# Fitting a minibinder to a bacterial S4 domain protein

A site made of strands and loops poses a mixed chemical problem. Its greasy side chains are favorable to bury, but they lie among charges and backbone groups that give up water only at a cost. A binder has to suit both kinds of surface at once. Here the site belongs to a bacterial RNA-binding S4 domain-containing protein, and the binder is a 94-residue minibinder.

Target sequence: MRQTETRECWVDALPVTLQQFLKLADIVSSGGEAKWRIGEGEVRVNGAVELRRSRKLQAGDQVAVDGIAHVLLVSIGAAPEGVEDEPLDD

Starting binder: GPPLSKEELEKLFDKVEKGEMTLNEFLNKLERYDPKMARAIRIVIFVEMAKQGITPSDREKNIAIVKVLREAFKKGLSKEEIAKKLKEKIKELQ

Predicted complex (target, then binder):
Amino acid sequence: MRQTETRECWVDALPVTLQQFLKLADIVSSGGEAKWRIGEGEVRVNGAVELRRSRKLQAGDQVAVDGIAHVLLVSIGAAPEGVEDEPLDD
Amino acid sequence: GPPLSKEELEKLFDKVEKGEMTLNEFLNKLERYDPKMARAIRIVIFVEMAKQGITPSDREKNIAIVKVLREAFKKGLSKEEIAKKLKEKIKELQ
């Protein structure tokens, strides 16, 4: 049962790449570790192995590593100081 | 941002059901109508879709889910009742 666990993982803004998400969710400790694990096929996104560390994620994406599905959720209302000429979900 | 009116919300439902707006776009705009409700709905939908192995970008399934949400809002259902109906629908869609 432990390897089929689902966890909520909140980010404060998009876009977030797969590599960034693994670091933000504390799944890996460094970008180098993320690159290695993604390249080895250890990471699935929405049920399919994802080899692109630069893959942009969306809310609801399911990032599976080590038997845990990490569901990406977004906190709306993060600071608007960034430039968002092309909103992620407009 | 500014609160959404009920009239604006109905237009958003129309856009999603016509395939002109994604589920994520809809949920982001729903935040302006009722942020606590939008957060609860987002969690229920995406977590249950993950449990059922449904890709979050499946447009046809997303439209079906939004139709249930629209009906629930029309009936004035509580947050708990909405969550129940969404979970039931998503389990049917797998």

All structures and binding changes here are computed rather than measured, and reflect how a prediction rates each variant's interface. Each trial edits the template, meaning the best design so far. Target residues are always labelled as such, and all others belong to the binder.

## Helix 3 and its neighbors

The first trial makes I43L+M49A in helix 3. The starting design has no reliable placement on the target, so none of its residues has contacts we can assign. Here's the deal with this variant: it is predicted to bind worse. Its placement is also uncertain, and the loss cannot be pinned on either edit.

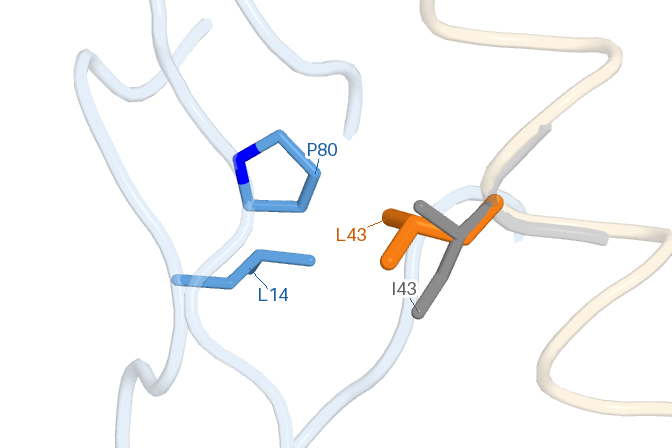
I43L near target L14 and P80, with the old binder overlaid on the new pose, the old side chain gray, the new one orange and target residues blue. In every panel, a dashed line is a polar contact in that particular model; the text counts only contacts that most of the models share.

Next, R39G+M49F removes a long, positive side chain from helix 3 and adds a ring farther along. The predicted consequence is that binding worsens. Glycine tends to loosen helices, which may contribute, but there is no dependable pose to check.

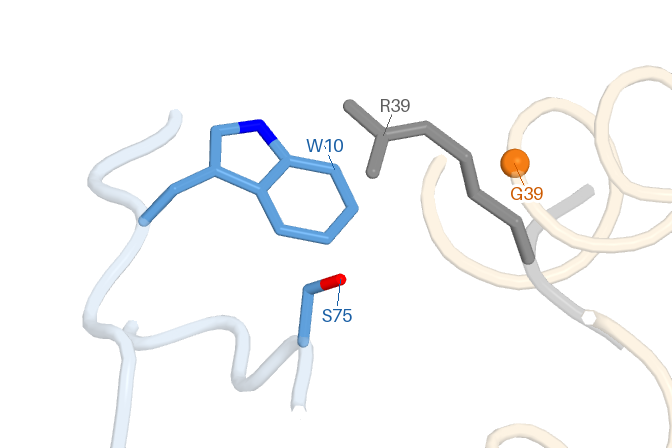
R39G with target W10 and S75.

N28G+R39V puts glycine in helix 2 and a short, branched side chain in helix 3. Think of this pair as a downgrade to predicted binding. The binder remains unsettled, and although both new residues are poor helix formers, their effects cannot be separated.

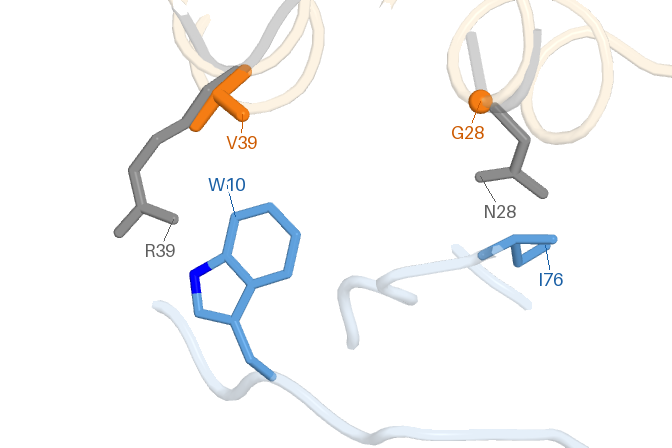
N28G+R39V near target W10 and I76, with the old binder overlaid on the new pose.

I54F enlarges a nonpolar side chain in the loop after helix 3. This variant is expected to bind the target worse. No trustworthy contacts emerge to explain why.

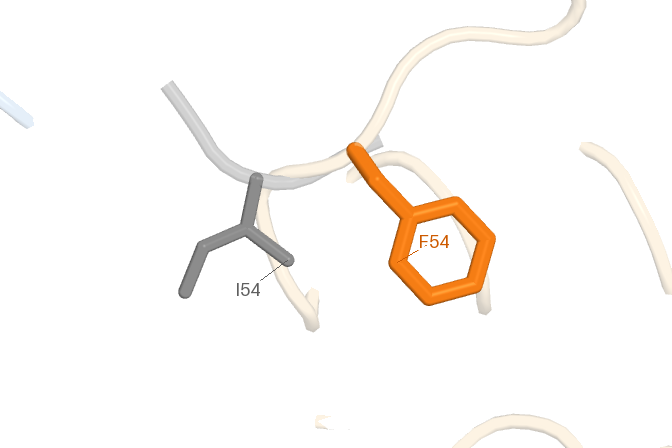
I54F, with no target residue close enough to draw.

R39Y trades the helix 3 arginine for an aromatic ring bearing a hydroxyl. As a result, modelled binding worsens. The binder's position is still unresolved, leaving the cause open.

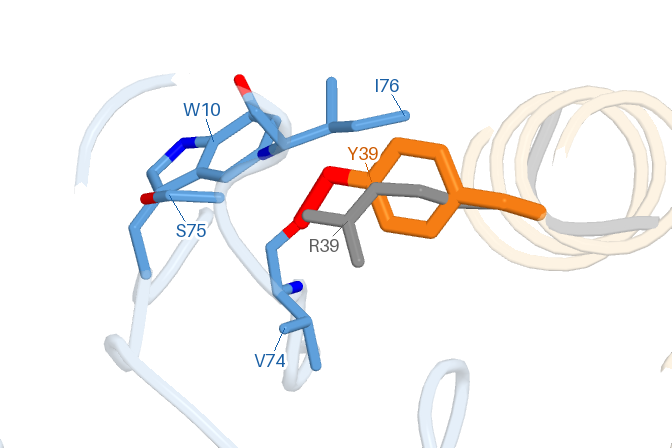
R39Y near target W10, V74, S75 and I76, with the old binder overlaid on the new pose.

K51E reverses a charge toward the end of helix 3. Think of it as a neutral edit for predicted binding. It yields no reliable pose, and the starting design stays the template.

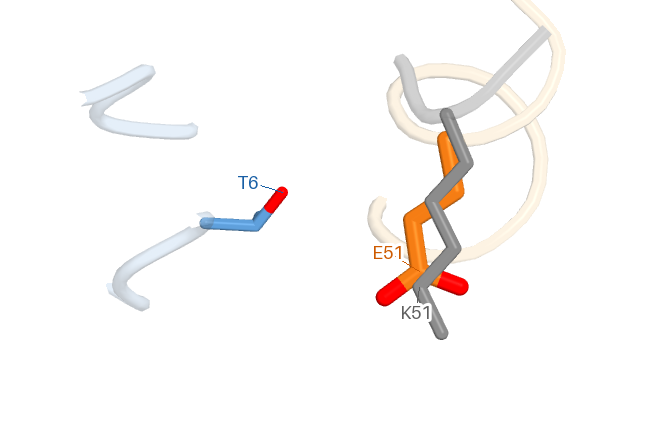
K51E with target T6.

R39F replaces the arginine with a purely nonpolar ring. Here the variant is predicted to bind better, and it becomes the template. The binder now has a credible pose, with F39 resting against target W10 and I76. Burying the ring against these nonpolar groups plausibly helps. Tyrosine's poorer showing suggests that its hydroxyl is hard to accommodate in this setting.

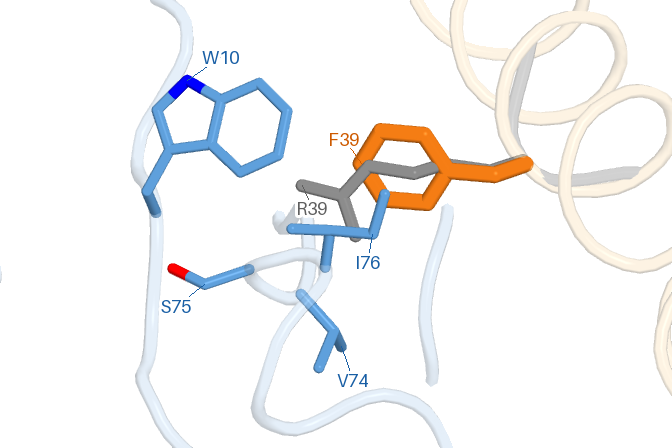
R39F near target W10, V74, S75 and I76, with the old binder overlaid on the new pose.

One helical turn away, I43 lies against target W10, and I43K gives this position a positive charge. The computed consequence is that binding improves, so the edit is carried forward. K43 keeps the contact with target W10. Lysine may suit it because its flexible carbon chain can lie along a tryptophan ring, whose face also attracts positive charge.

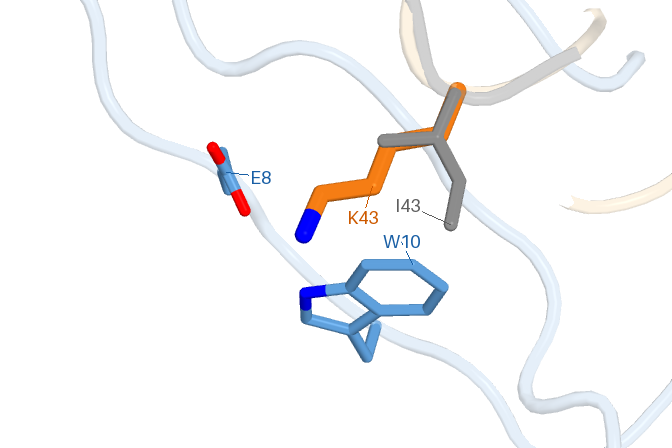
I43K near target E8 and W10, with the old binder overlaid on the new pose.

## The end of helix 3 and the adjoining loop

A50K lengthens a small helix 3 residue that sits against target Q62 and V71. Think of it as a large downgrade to predicted binding. The binder can no longer be placed reliably, suggesting that a space suited to a methyl group cannot take a long, charged chain.

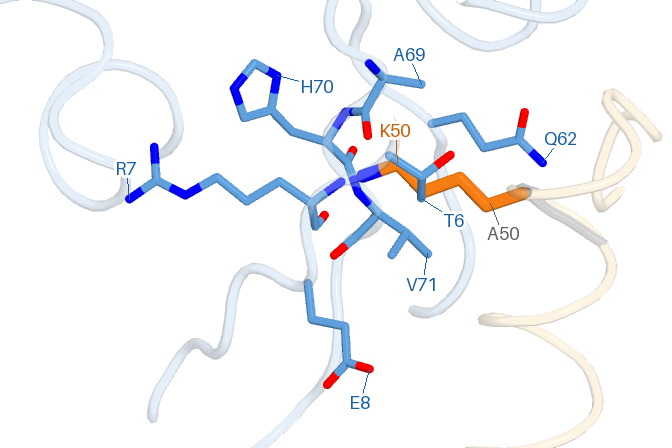
A50K overlaid on the earlier pose, among target residues including T6, E8, Q62 and V71.

In the loop, P56 meets target N46 and G60, and P56H swaps it for a larger, polar ring. This variant is expected to bind far worse. Its pose becomes uncertain too. Proline restricts the backbone and offers a compact surface, and histidine may sacrifice both advantages.

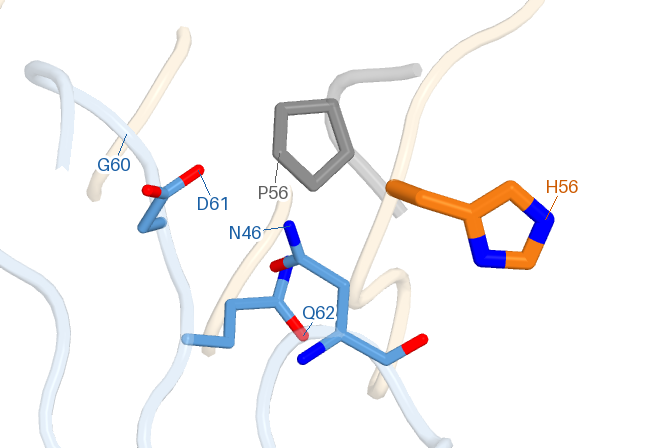
P56H overlaid on the earlier pose, with target N46, G60, D61 and Q62.

## Helix 3 along the target's strands

R42E reverses the charge of a helix 3 residue that has no consistent contact with the target. Predicted binding improves, and E42 joins the template. The pose shifts, with E42 lying against target L73 and hydrogen bonding to the backbone of target V74. K43 now reaches target E8 and L73, while A50 leaves target V71 and T55 leaves target N46. A likely reason for the gain is that glutamate can accept a hydrogen bond from a backbone NH, which arginine's side chain cannot.

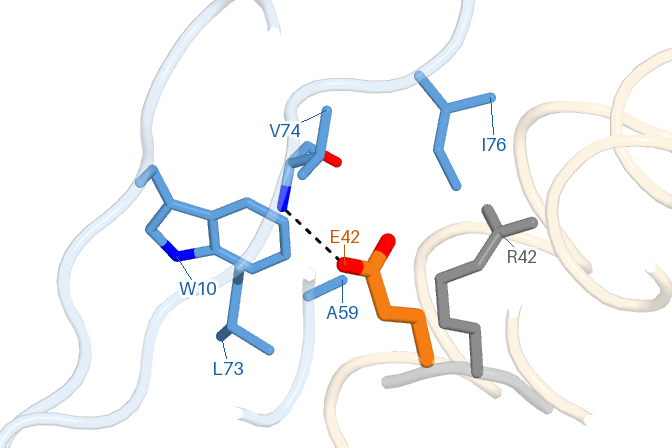
R42E with target W10, A59, L73, V74 and I76.

K43L removes the charge from a residue that now contacts target E8, W10 and L73 and forms a salt bridge with that glutamate. Think of it as a large downgrade to modelled binding. No dependable pose survives. Leucine can cover nonpolar surface but cannot replace the salt bridge, and lysine's earlier advantage over isoleucine also suggests that greasiness alone is insufficient here.

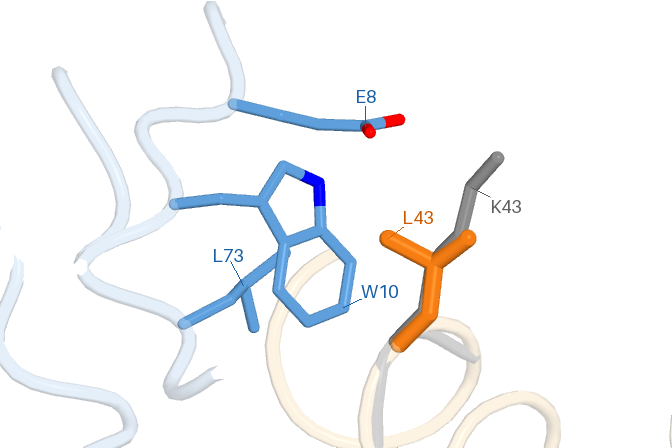
K43L overlaid on the earlier pose, with target E8, W10 and L73.

K51E+S57N changes a helix 3 lysine that only grazes target T6 and a loop serine with no lasting target contact. The variant is predicted to bind better, and both edits are kept. E51 settles against target T6, N57 still has no regular partner, and T55 regains target N46. The closer fit may help, but K51E alone is neutral in the starting design, so the gain could depend on S57N or on the changed template.

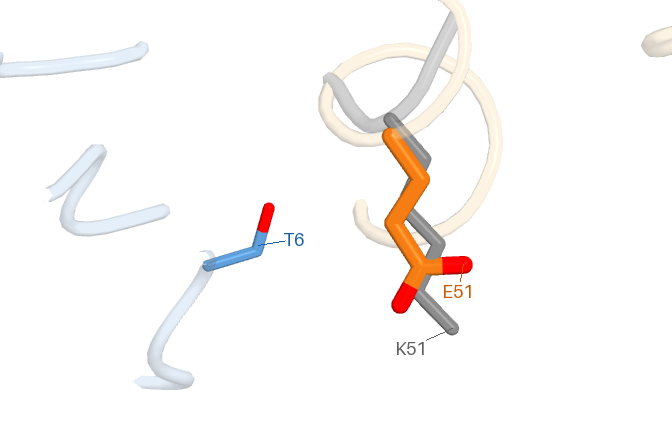
K51E with target T6.

## Around target I76

E31G+F39R removes a helix 2 side chain that brushes target I76 and restores arginine at position 39, where phenylalanine now lies against target S75 and I76. Together they improve computed binding, and both enter the template. G31 remains marginal to the interface, while R39 spans target W10, S75 and I76 and hydrogen bonds to the backbone of target I76.

Arginine may now be positioned to supply both packing and a hydrogen bond, a role it cannot be assigned in the unsettled starting design. Its share cannot be separated from that of E31G, but the trial shows why a position is worth revisiting once its neighbors change.

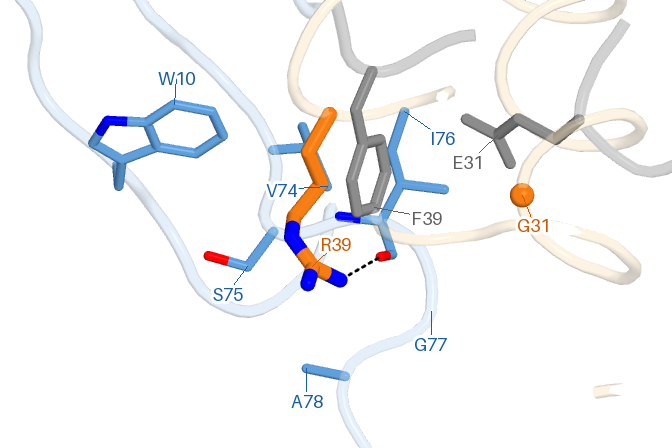
E31G+F39R with target W10 and the target stretch from V74 to A78.

L27V shortens another helix 2 residue in only light contact with target I76. Think of it as a large downgrade to predicted binding. V27 has no stable target contact. E42 loses its packing against target V74, K43 against target L73 and P56 against target G60, although N24 gains packing with target Q58 and P56 with target Q62. These scattered changes suggest that leucine helps hold the binder's helices in position.

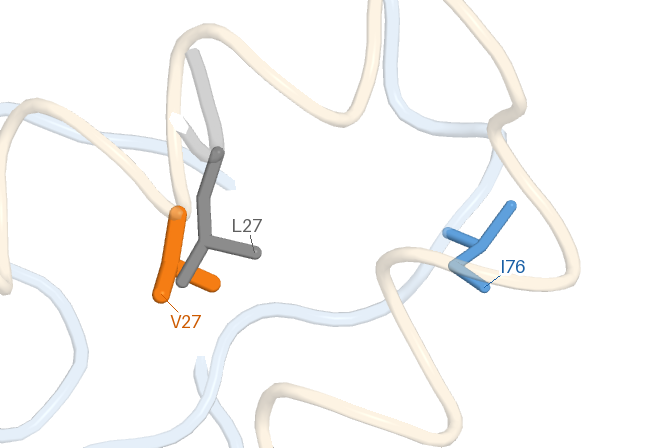
L27V with target I76.

## Around target N46 and Q58 to Q62

I54E puts a charge on a loop residue whose backbone hydrogen bonds to target Q62. This variant is expected to bind far worse. The hydrogen bond persists, so the contacts do not explain the loss. Since phenylalanine also fares worse in the starting design, isoleucine's particular shape may support the loop.

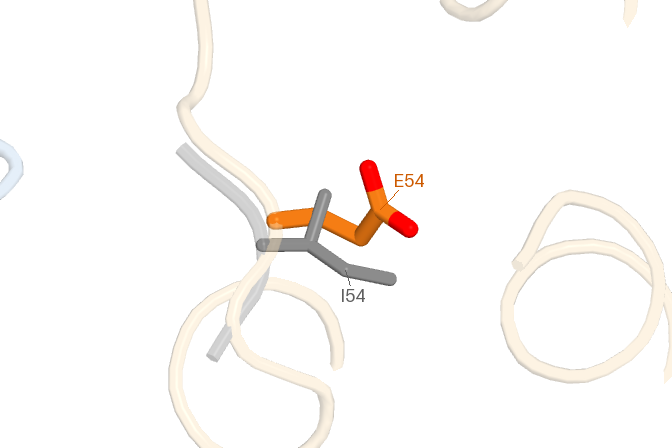
I54E, with no target residue close enough to draw.

T55S removes a methyl group from a loop residue resting on target N46. In consequence, modelled binding worsens. S55 only skims target Q62, and the distant R39 loses its packing against target I76. The methyl probably helps seat the loop.

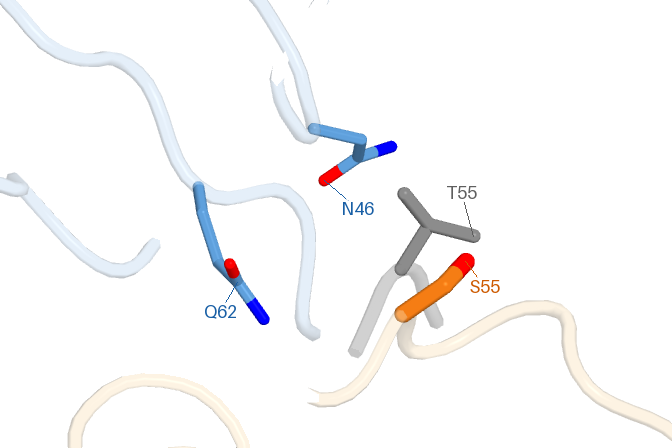
T55S with target N46 and Q62.

E42A+P56S edits both helix and loop. E42 contacts target L73 and V74, hydrogen bonding to the latter's backbone, while P56 meets target N46 and G60. Think of the pair as a large downgrade to computed binding. The pose shifts, A42 scarcely reaches target L73, and S56 retains only target G60. The missing hydrogen bond, a looser loop or both could be responsible.

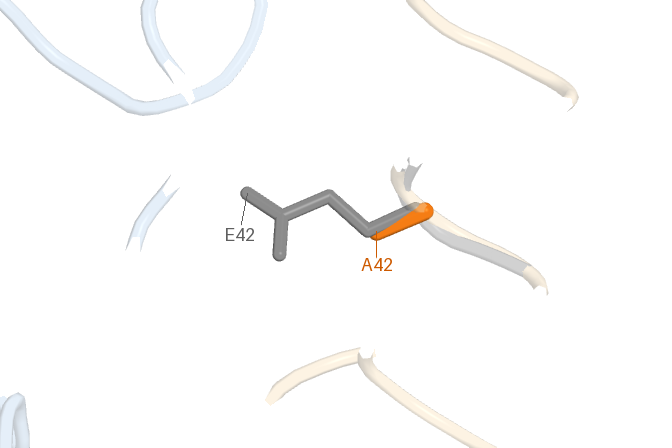
E42A, with the old binder overlaid on the new pose and no target residue close enough to draw.

N24L+M49Y replaces a helix 2 asparagine that hydrogen bonds to target Q58 and the backbone of target A59, along with a helix 3 methionine that grazes target Q62. The variant is predicted to bind worse. L24 touches the same partners without the hydrogen bonds, Y49 stays peripheral, and T55 loses target N46. Trading polar bonds for plain contact is a plausible cost, though tyrosine may contribute.

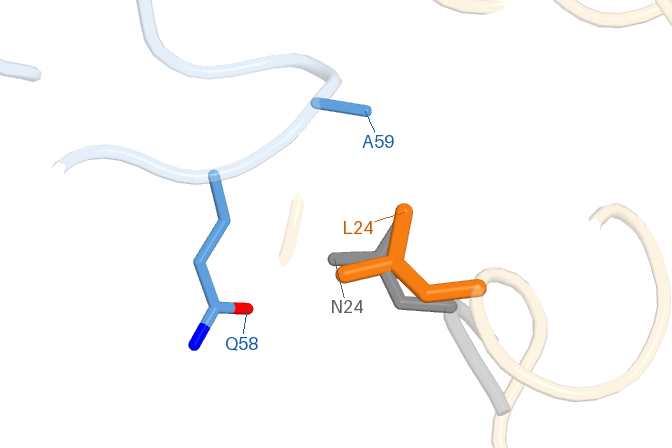
N24L with target Q58 and A59.

## The whole interface

The best design overall is the template established by E31G+F39R. It differs from the start by E31G+R42E+I43K+K51E+S57N, with position 39 back at arginine. It is predicted to bind far better than the starting design, and its interface is modelled with confidence.

Final binder: GPPLSKEELEKLFDKVEKGEMTLNEFLNKLGRYDPKMARAIEKVIFVEMAEQGITPNDREKNIAIVKVLREAFKKGLSKEEIAKKLKEKIKELQ

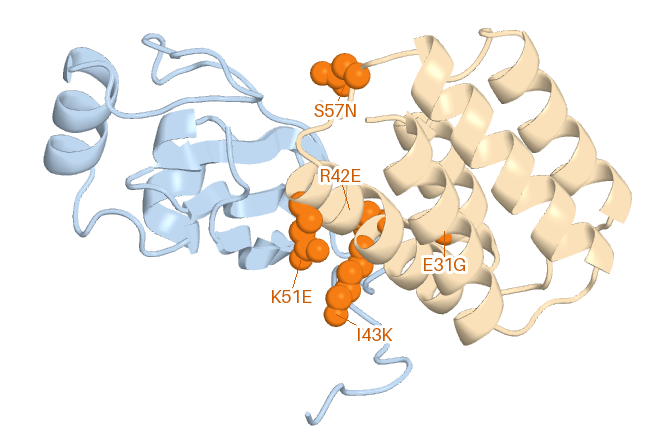
The final complex, with the target pale blue, the binder pale orange and side chains that differ from the start as orange spheres.

The predictions favor a helix 3 that combines packing with specific polar bonds. The clearest preferences are glutamate at 42, reaching the backbone of target V74, and lysine at 43, lying against target W10 and L73 while pairing with target E8. At 39, phenylalanine helps the starting design, whereas arginine, alongside G31, suits the final pose. E51 meets target T6, though its benefit appears only together with N57. P35, A38 and F46 add nonpolar contacts that no trial tests.

Around this core, the predictions favor a small residue at 50, the loop's I54, T55 and P56 left intact, leucine at 27 and, less certainly, a hydrogen-bonding side chain at 24. They disfavor a long, charged residue at 50, a charge like glutamate's at 54, and purely nonpolar replacements for the polar anchors at 42 and 43. Even trimming a single carbon, as at 27 or 55, can weaken predicted binding.